# Side-chain changes in a minibinder against a Stappiaceae methyltransferase

The target is a methyltransferase family protein from Stappiaceae, and the sequence used here may represent a single domain of it.

Target sequence: MNSFPEQNRAGYAVYSEKSLRVYDALVLGFSNRFLWRCPSRNLVEHYQENVSEQHLDIGVGTGYFLDTADFASVRPDITLFDPNRSCLDVADKRLARFDPKLVQADALTPWPAELGTFKSIGLNYLLHCLPGTMADKSRIFDFMRPHLKPETIVFGSTIVRGDAPRGFLAEKLMRIYNKKGIFGNMSDTREGLETELLSRFKNVDIRLIGCVALFKAYRPV

The binding site is a mostly helical surface, and the binder is a 63-residue miniprotein with three helices.

Starting binder sequence: SDEDEFSDAIVRLLRAAFGFSDDPEEFRDLDDHVRNSVRRARSEGVSNEEVLRILLEGLFGLA

Predicted complex (target, then binder):
């Protein structure tokens, strides 16, 4: 099954910590604010509201969002999950104070049984990079199910198509990213995401900010 | 200043690439974002050359 797009992650894998911070501010911050119309602070706040002391982060990217989180304990139990070892290594260095566990795996294949269970599972800026329809991508929630507790919060964000295009050039860029395989979200909608989550969880909250769906799902059915 | 001139160049690049409008609020938002990012990069010792490389690589896939 398909892995995360390599291009976006491979580029920053050799960056210094200082250059990675520039990437987060200038590249990530610019695209979020001006292309997707969801300033990064919304994603940071979404993380802070939902992350727990026993957390699995899927598709951790640069580790930026998790790095901004404040935890009550000195040593939260953090697990990073990504198919790309170089991306895991970058995030491990950034998040070294948490001494995270690293799991190299593909979210769209069966998950390692020894992974255990979590109080929170984050999928920030992941689903739009996965291939297939929203139904195809939602197999990630099926593989996730043995790793949920009754109290587990599953939360994330994804760039969707729908009733809020940003403008001609942002829409054109999104099409180019899909053509290049950087995105796989030409058929992703808020409604499609909601349908798939409601079949698996009793409670689903989704809000749109610009082109970004911020979601929270809990109480597995 | 040299920092201001670099920031102006980045703003012009982004406006040309993405077609931002002449709306004064949109321009100011973009201008503020770029200046703050460049100022932060400078304070951390990241050169203008490296800032430009990160921008081109991250947004346009140029390396």
């Amino acid at each position: 099954m398909n892995s995360f797009p390599e291009q976006n992650r491979a580029g920053y894998a050799v960056y210094s910590e200082k250059s990675l911070r520039v990437y987060d501010a200038l590249v990530l911050g610019f695209s979020n604010r001006f292309l997707w119309r969801c300033p990064s602070r919304n994603l940071v706040e979404h993380y802070q509201e939902n992350v727990s002391e026993q957390h699995l982060d899927i598709g951790v990217g640069t580790g930026y969002f998790l790095d901004t989180a404040d935890f009550a304990s000195v040593r939260p139990d953090i697990t990073l999950f990504d198919p790309n070892r170089s991306c895991l290594d970058v995030a491990d260095k950034r998040l070294a104070r948490f001494d995270p566990k690293l799991v190299q795996a593909d979210a769209l294949t069966p998950w390692p049984a020894e992974l255990g269970t979590f109080k929170s599972i984050g999928l920030n800026y992941l689903l739009h990079c996965l291939p297939g329809t929203m139904a195809d991508k939602s197999r990630i929630f099926d593989f996730m199910r043995p790793h949920l507790k009754p109290e587990t919060i599953v939360f994330g964000s994804t760039i969707v198509r729908g009733d809020a295009p940003r403008g001609f050039l942002a829409e054109k860029l999104m099409r180019i990213y899909n053509k290049k395989g950087i995105f796989g979200n030409m058929s992703d909608t808020r409604e499609g995401l909601e349908t798939e989550l409601l079949s698996r969880f009793k409670n689903v909250d989704i809000r749109l900010i610009g082109c970004v769906a911020l979601f929270k799902a809990y109480r597995p059915v | 200043s040299d920092e201001d001139e670099f920031s102006d160049a980045i703003v012009r690049l982004l406006r040309a690439a993405f077609g931002f409008s002449d709306d004064p609020e949109e321009f100011r938002d973009l201008d503020d974002h770029v200046r703050n990012s460049v100022r932060r990069a400078r304070s951390e010792g990241v050169s203008n050359e490296e800032v430009l490389r990160i921008l081109l690589e991250g947004l346009f896939g140029l390396a």

On the target, Val22, Tyr23, Leu26, Val27, Phe30 and Phe34 form a hydrophobic strip. Tyr15, Lys18, Ser19 and Arg21 lie toward one end and Arg33 and Arg37 toward the other, with Leu169, Leu173 and Tyr177 alongside. All structures and binding effects described here are computed, with none measured. Each candidate is made from the working design, the best so far, and is compared with it.

## The hydrophobic strip and its borders

The first candidate carries I54A in helix 3, and its predicted affinity is lower than that of the starting design. Binder Ile54 sits among target Tyr15, Ser19, Val22 and Tyr23. With alanine there, the binder cannot be placed reliably, so its new contacts are unknown. A lone methyl group probably leaves this space underfilled. Isoleucine stays.

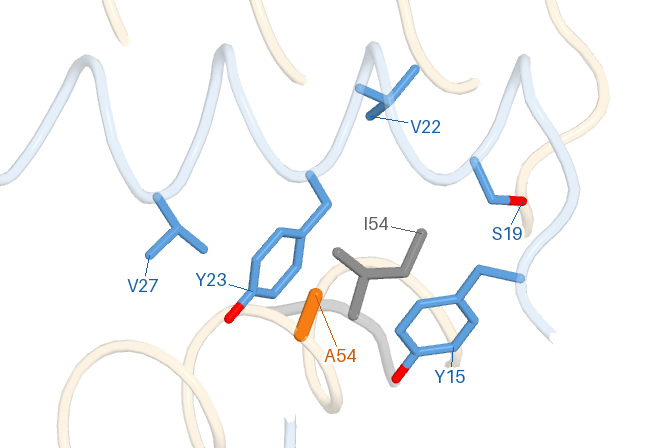
The I54A site, with the old side chain in gray, the new one in orange, and target Tyr15, Ser19, Val22, Tyr23 and Val27 in blue. The close-ups each come from a single predicted structure, whose polar contacts are dashed; the discussion ignores those that don't recur across predictions.

L59F, also in helix 3, raises predicted affinity and enters the working design. Like leucine, the phenylalanine rests against target Val27 and Phe30. Its backbone hydrogen bond to target Tyr177 is absent in this model, as is the one from binder His33 to the backbone of target Phe30. The larger aromatic side chain may cover the same patch well enough to outweigh these losses.

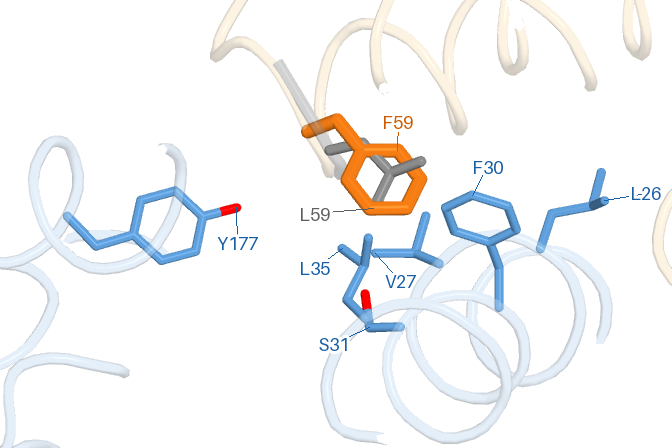
L59F beside target Val27, Phe30 and Tyr177.

With F18L in helix 1, predicted affinity is lower, and the mutation is dropped. Binder Phe18 spans target Phe30, Leu35, Leu169 and Leu173, whereas leucine reaches only Phe30. The ring appears to bridge separate segments of the target that a smaller hydrophobic side chain cannot connect.

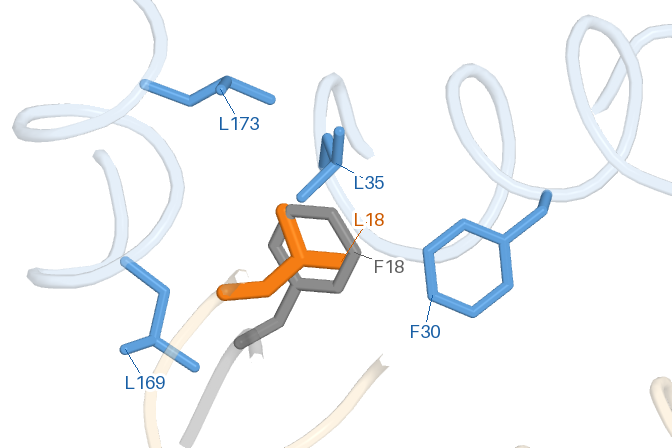
F18L with target Phe30, Leu35, Leu169 and Leu173.

E57R reverses a charge on helix 3 and gives lower predicted affinity. Binder Glu57 hydrogen bonds to target Tyr15, while arginine only grazes target Gly11 and Tyr15. Binder Val51 also loses contact with target Val22. A carboxylate is a good acceptor for a tyrosine hydroxyl, a role that arginine presumably cannot fill. Glutamate is retained.

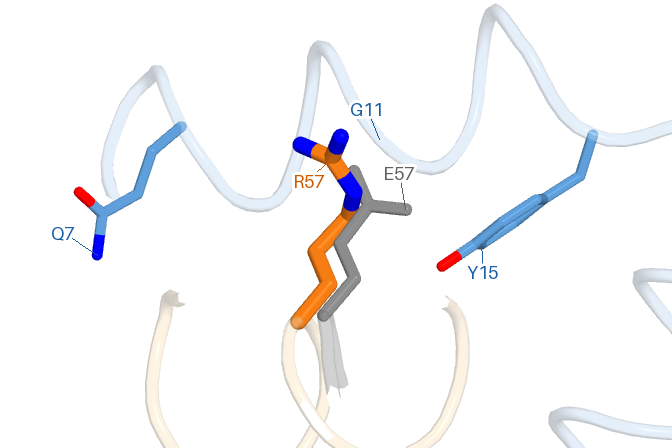
E57R near target Gln7, Gly11 and Tyr15.

Predicted affinity is lower for L14F in helix 1, so leucine remains. Both side chains lie against target Phe30, and the contacts do not explain the difference. Placing another aromatic ring near this target residue is evidently no guarantee of a gain.

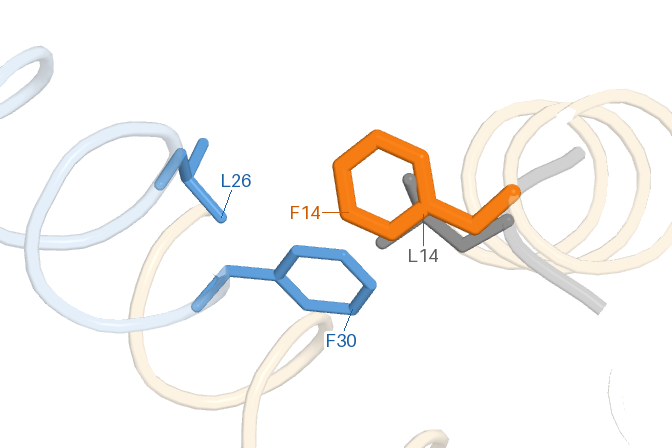
L14F next to target Leu26 and Phe30.

The I54L candidate has much lower predicted affinity and is set aside. The isoleucine's contacts with target Tyr15, Ser19, Val22 and Tyr23 give way to a model too uncertain to interpret. Leucine is the same size but branches one carbon farther from the backbone. Together with the alanine result, this suggests that shape matters here as well as bulk.

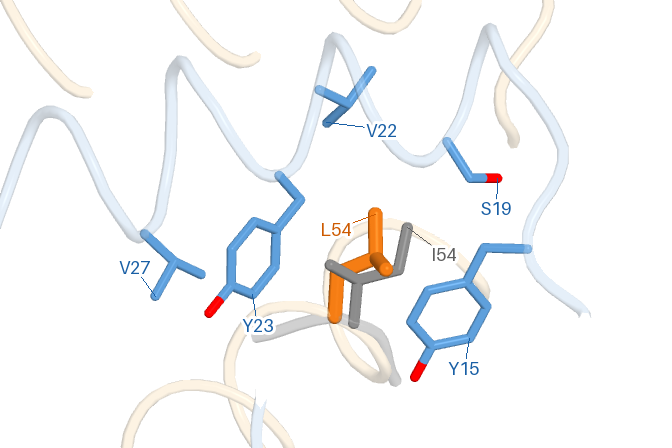
I54L among target Tyr15, Ser19, Val22 and Tyr23.

F20N, in the loop after helix 1, lowers predicted affinity. Binder Phe20 lies against target Phe30 and Phe34, but asparagine makes only glancing contact with target Gly167 and Phe168. The surroundings rearrange: binder Phe27 takes up the vacated rings, binder Asp29 leaves target Phe34, and binder His33 leaves target Phe30. A small polar amide seems a poor partner for this aromatic patch, and it is not kept.

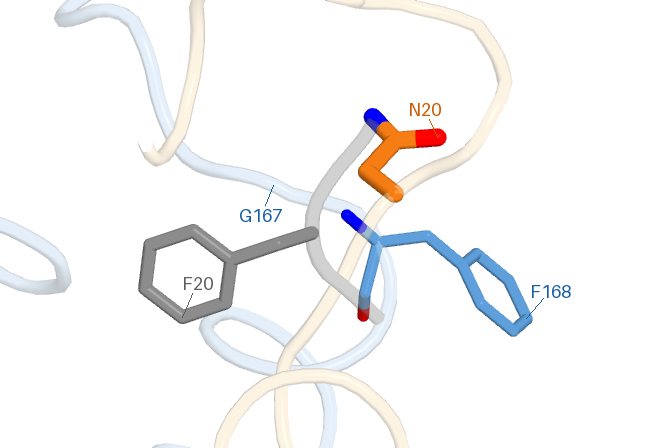
F20N near target Gly167 and Phe168, with the old binder superimposed on the new pose.

For V46I, in the loop before helix 3, predicted affinity is much lower, and valine stays. Either residue touches target Lys18 and Val22, but with isoleucine, binder Val51 no longer meets target Val22. The extra carbon may crowd this corner, although so modest a change in contacts does not account for the size of the drop.

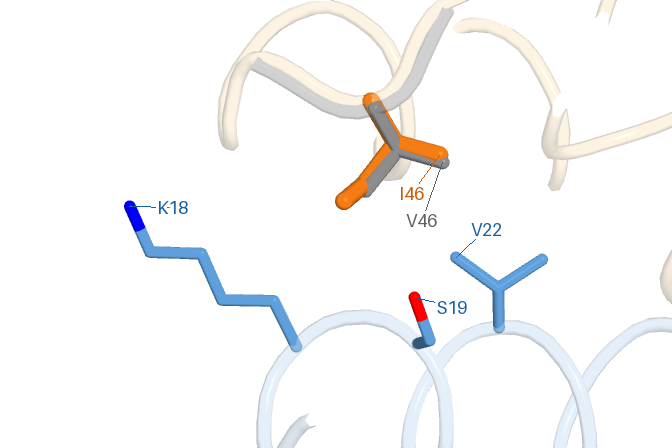
V46I alongside target Lys18, Ser19 and Val22.

## The faces of helices 2 and 3

Combining D8A, F20M and H33I makes predicted affinity much higher, and all three pass into the working design. Binder position 8, in helix 1, has no persistent target contact before or after. Methionine at position 20 preserves the loop's contacts with target Phe30 and Phe34. In helix 2, binder His33 hydrogen bonds to the backbone of target Ala25 and touches those same rings, whereas isoleucine lies against target Gly29 and Arg33.

Nearby, binder Ser37 gains a hydrogen bond to the target Ala25 backbone, binder Glu26 meets target Phe34, and binder Asp29 shifts its packing from target Phe34 to Arg33. Binder Glu44 loses its salt bridge to target Arg21, and binder Val51 parts from target Val22. Isoleucine may suit the shallow surface that a glycine leaves on a helix, but no single mutation can be credited.

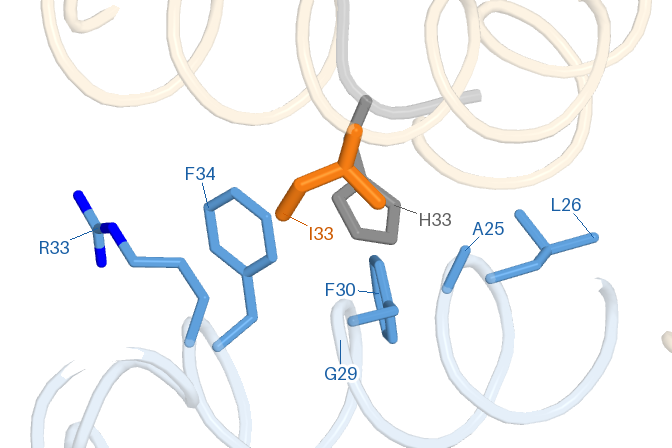
H33I with target Ala25, Gly29, Phe30, Arg33 and Phe34.

E50Y, R53F and E57V together, all in helix 3, give much lower predicted affinity and are discarded. In the working design, binder Glu50 and Glu57 hydrogen bond to target Ser19 and Tyr15 respectively, and binder Arg53 just brushes Tyr15. The candidate has no dependable bound arrangement. Trading these polar side chains for more hydrophobic ones plausibly costs the hydrogen bonds, though the individual effects cannot be separated.

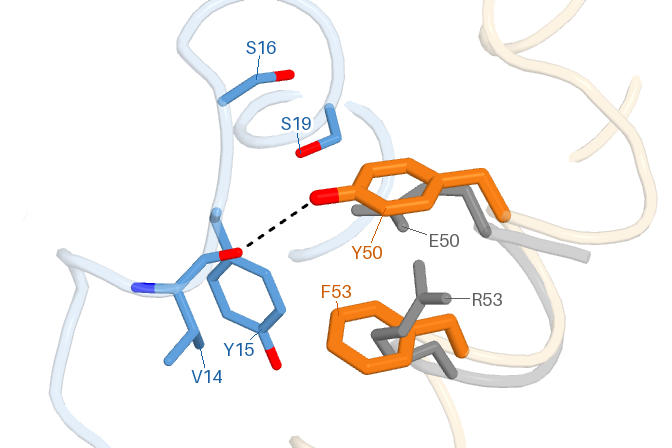
E50Y and R53F near target Val14, Tyr15, Ser16 and Ser19.

In helix 2, the combination of E26A, D29N and L30F lowers predicted affinity sharply, and none is carried forward. Binder Glu26 and Asp29 form salt bridges with target Arg37 and Arg33 respectively, while binder Leu30 nestles against target Phe30 and Phe34. After mutation, the binder's placement is uncertain. Removing the negative charges, crowding the target's rings with a larger side chain, or both could be responsible.

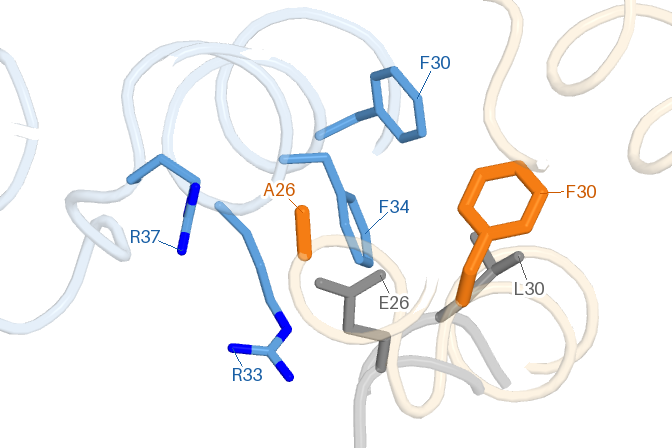
L30F and E26A beside target Phe30, Arg33, Phe34 and Arg37.

A candidate with R40K, I54L and F59W has lower predicted affinity, leaving the working design as it is. Lysine keeps the arginine's contacts with target Arg21 and Val22 and adds Ala25. Tryptophan still covers target Val27 and Phe30, and gains hydrogen bonds to target Ser31 and, through its backbone, Tyr177. Binder Phe60 and Leu62 newly reach target Leu173 and Tyr15 respectively. Binder Leu54 holds target Tyr15, Val22 and Tyr23 but loses Ser19. Its earlier result makes I54L a likely contributor, and the added contacts do not make up the loss.

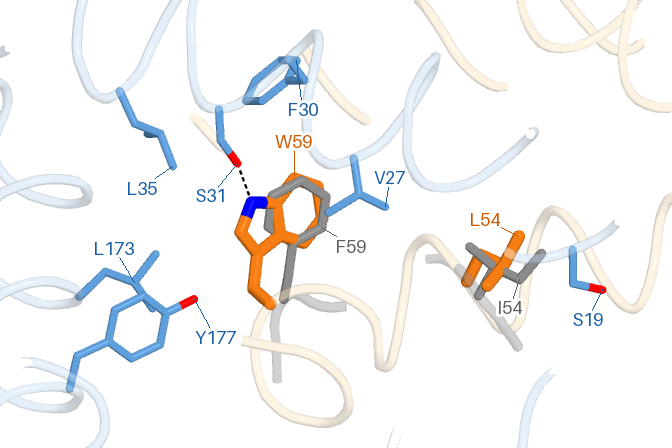
F59W and I54L with target Ser19, Val27, Phe30, Ser31 and Tyr177.

## The polar rim and the middle of helix 2

Predicted affinity is higher with R40L in helix 2, which joins the working design. Binder Arg40 lies against target Arg21 and Val22, bringing like charges close together. Leucine touches the same residues without carrying a charge, so the gain probably reflects relief of repulsion with the packing preserved.

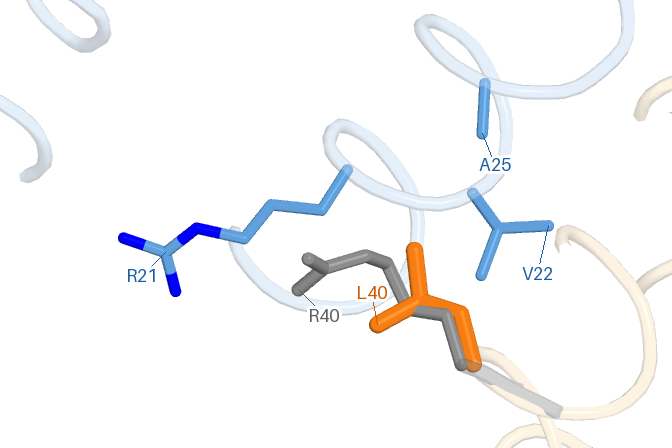
R40L facing target Arg21, Val22 and Ala25.

E44L, a turn farther along helix 2, leaves predicted affinity about the same and is not adopted. Glutamate touches target Lys18, and leucine reaches both Lys18 and Arg21, but binder Leu40 loses its contact with target Val22. The gain and loss may cancel.

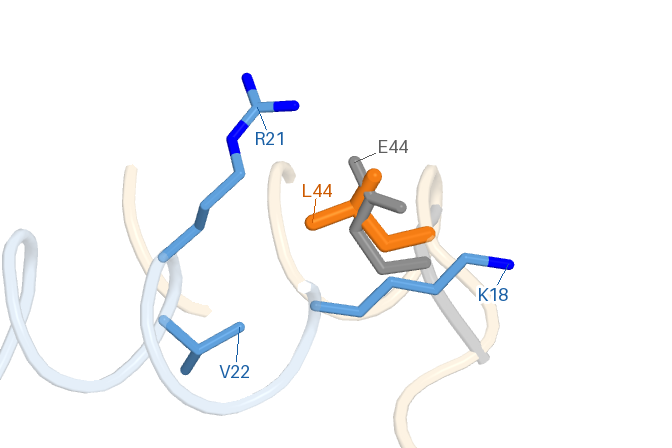
E44L near target Lys18, Arg21 and Val22.

Shortening the acidic side chain with E57D makes little difference to predicted affinity, and the working design keeps glutamate. Both residues hydrogen bond to target Tyr15. Set beside the arginine result, this suggests that the carboxylate matters more than the length of the chain carrying it.

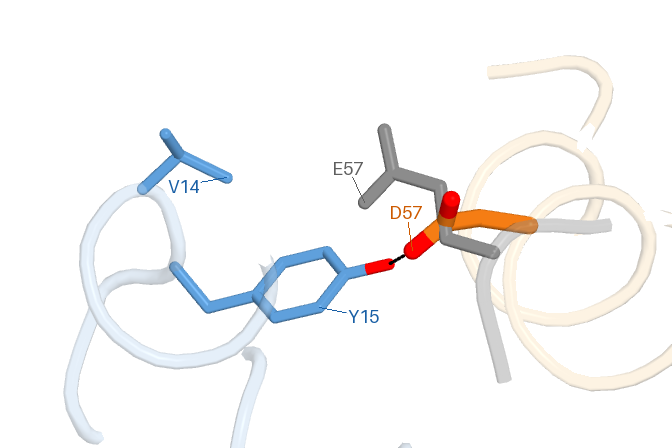
E57D next to target Val14 and Tyr15.

With I33Q, predicted affinity is much lower, so isoleucine stays. Glutamine exchanges packing against target Gly29 and Arg33 for a hydrogen bond to the Gly29 backbone. Binder Asp29 regains target Phe34, but binder Ser37 loses its packing against target Ala25 and its hydrogen bonds to the backbone of target Ala25 and Leu26. A compact nonpolar residue may let the helices approach more closely than glutamine or the original histidine does, bringing the serine within bonding range.

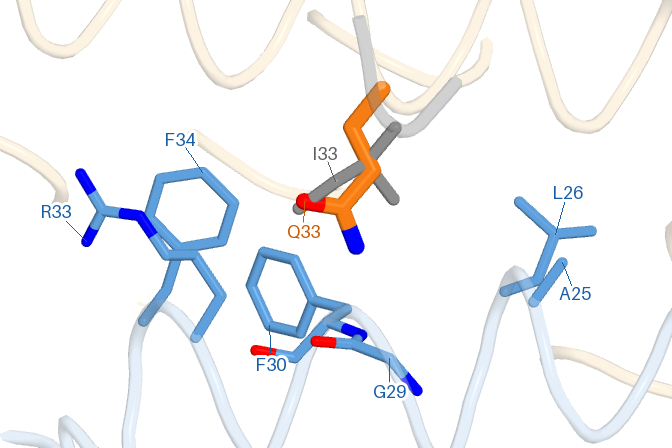
I33Q with target Ala25, Leu26, Gly29 and Arg33.

## The interface as a whole

The best design overall carries D8A, F20M, H33I, R40L and L59F. Its predicted affinity is much higher than that of the starting design, and its interface is modelled with confidence.

Final binder sequence: SDEDEFSAAIVRLLRAAFGMSDDPEEFRDLDDIVRNSVRLARSEGVSNEEVLRILLEGFFGLA

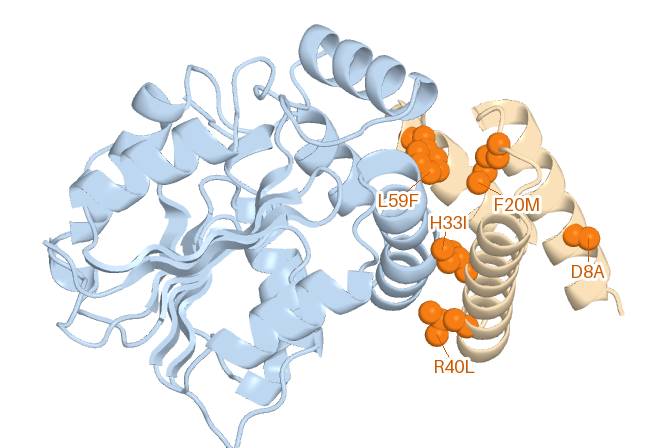
The final complex, with the target in pale blue, the binder in pale orange, and side chains that differ from the start as orange spheres.

The predictions favor hydrophobic side chains of well-matched size around target Phe30 and Phe34. On the binder, these are phenylalanines at 18 and 59, leucine at 14, and methionine or phenylalanine at 20. Binder Leu30 also serves this patch, although it is never varied alone. Near target Val22, shape appears critical, with isoleucine preferred at binder position 54 and valine at 46.

Along helix 2, the models favor isoleucine at 33 over target Gly29, with binder Ser37 hydrogen bonding to the target backbone, and an uncharged leucine at 40 beside target Arg21. Binder position 44 accepts glutamate or leucine. At the rim, either acidic residue at binder position 57 suits target Tyr15. Keeping the acids at 26, 29 and 50 also looks preferable, though that evidence comes only from combined mutations.

The predictions argue against polar amides at binder positions 20 and 33, arginine at 40 or 57, a smaller side chain at 18 or 54, extra bulk at 14 or 46, and wholesale replacement of the polar rim with hydrophobic residues.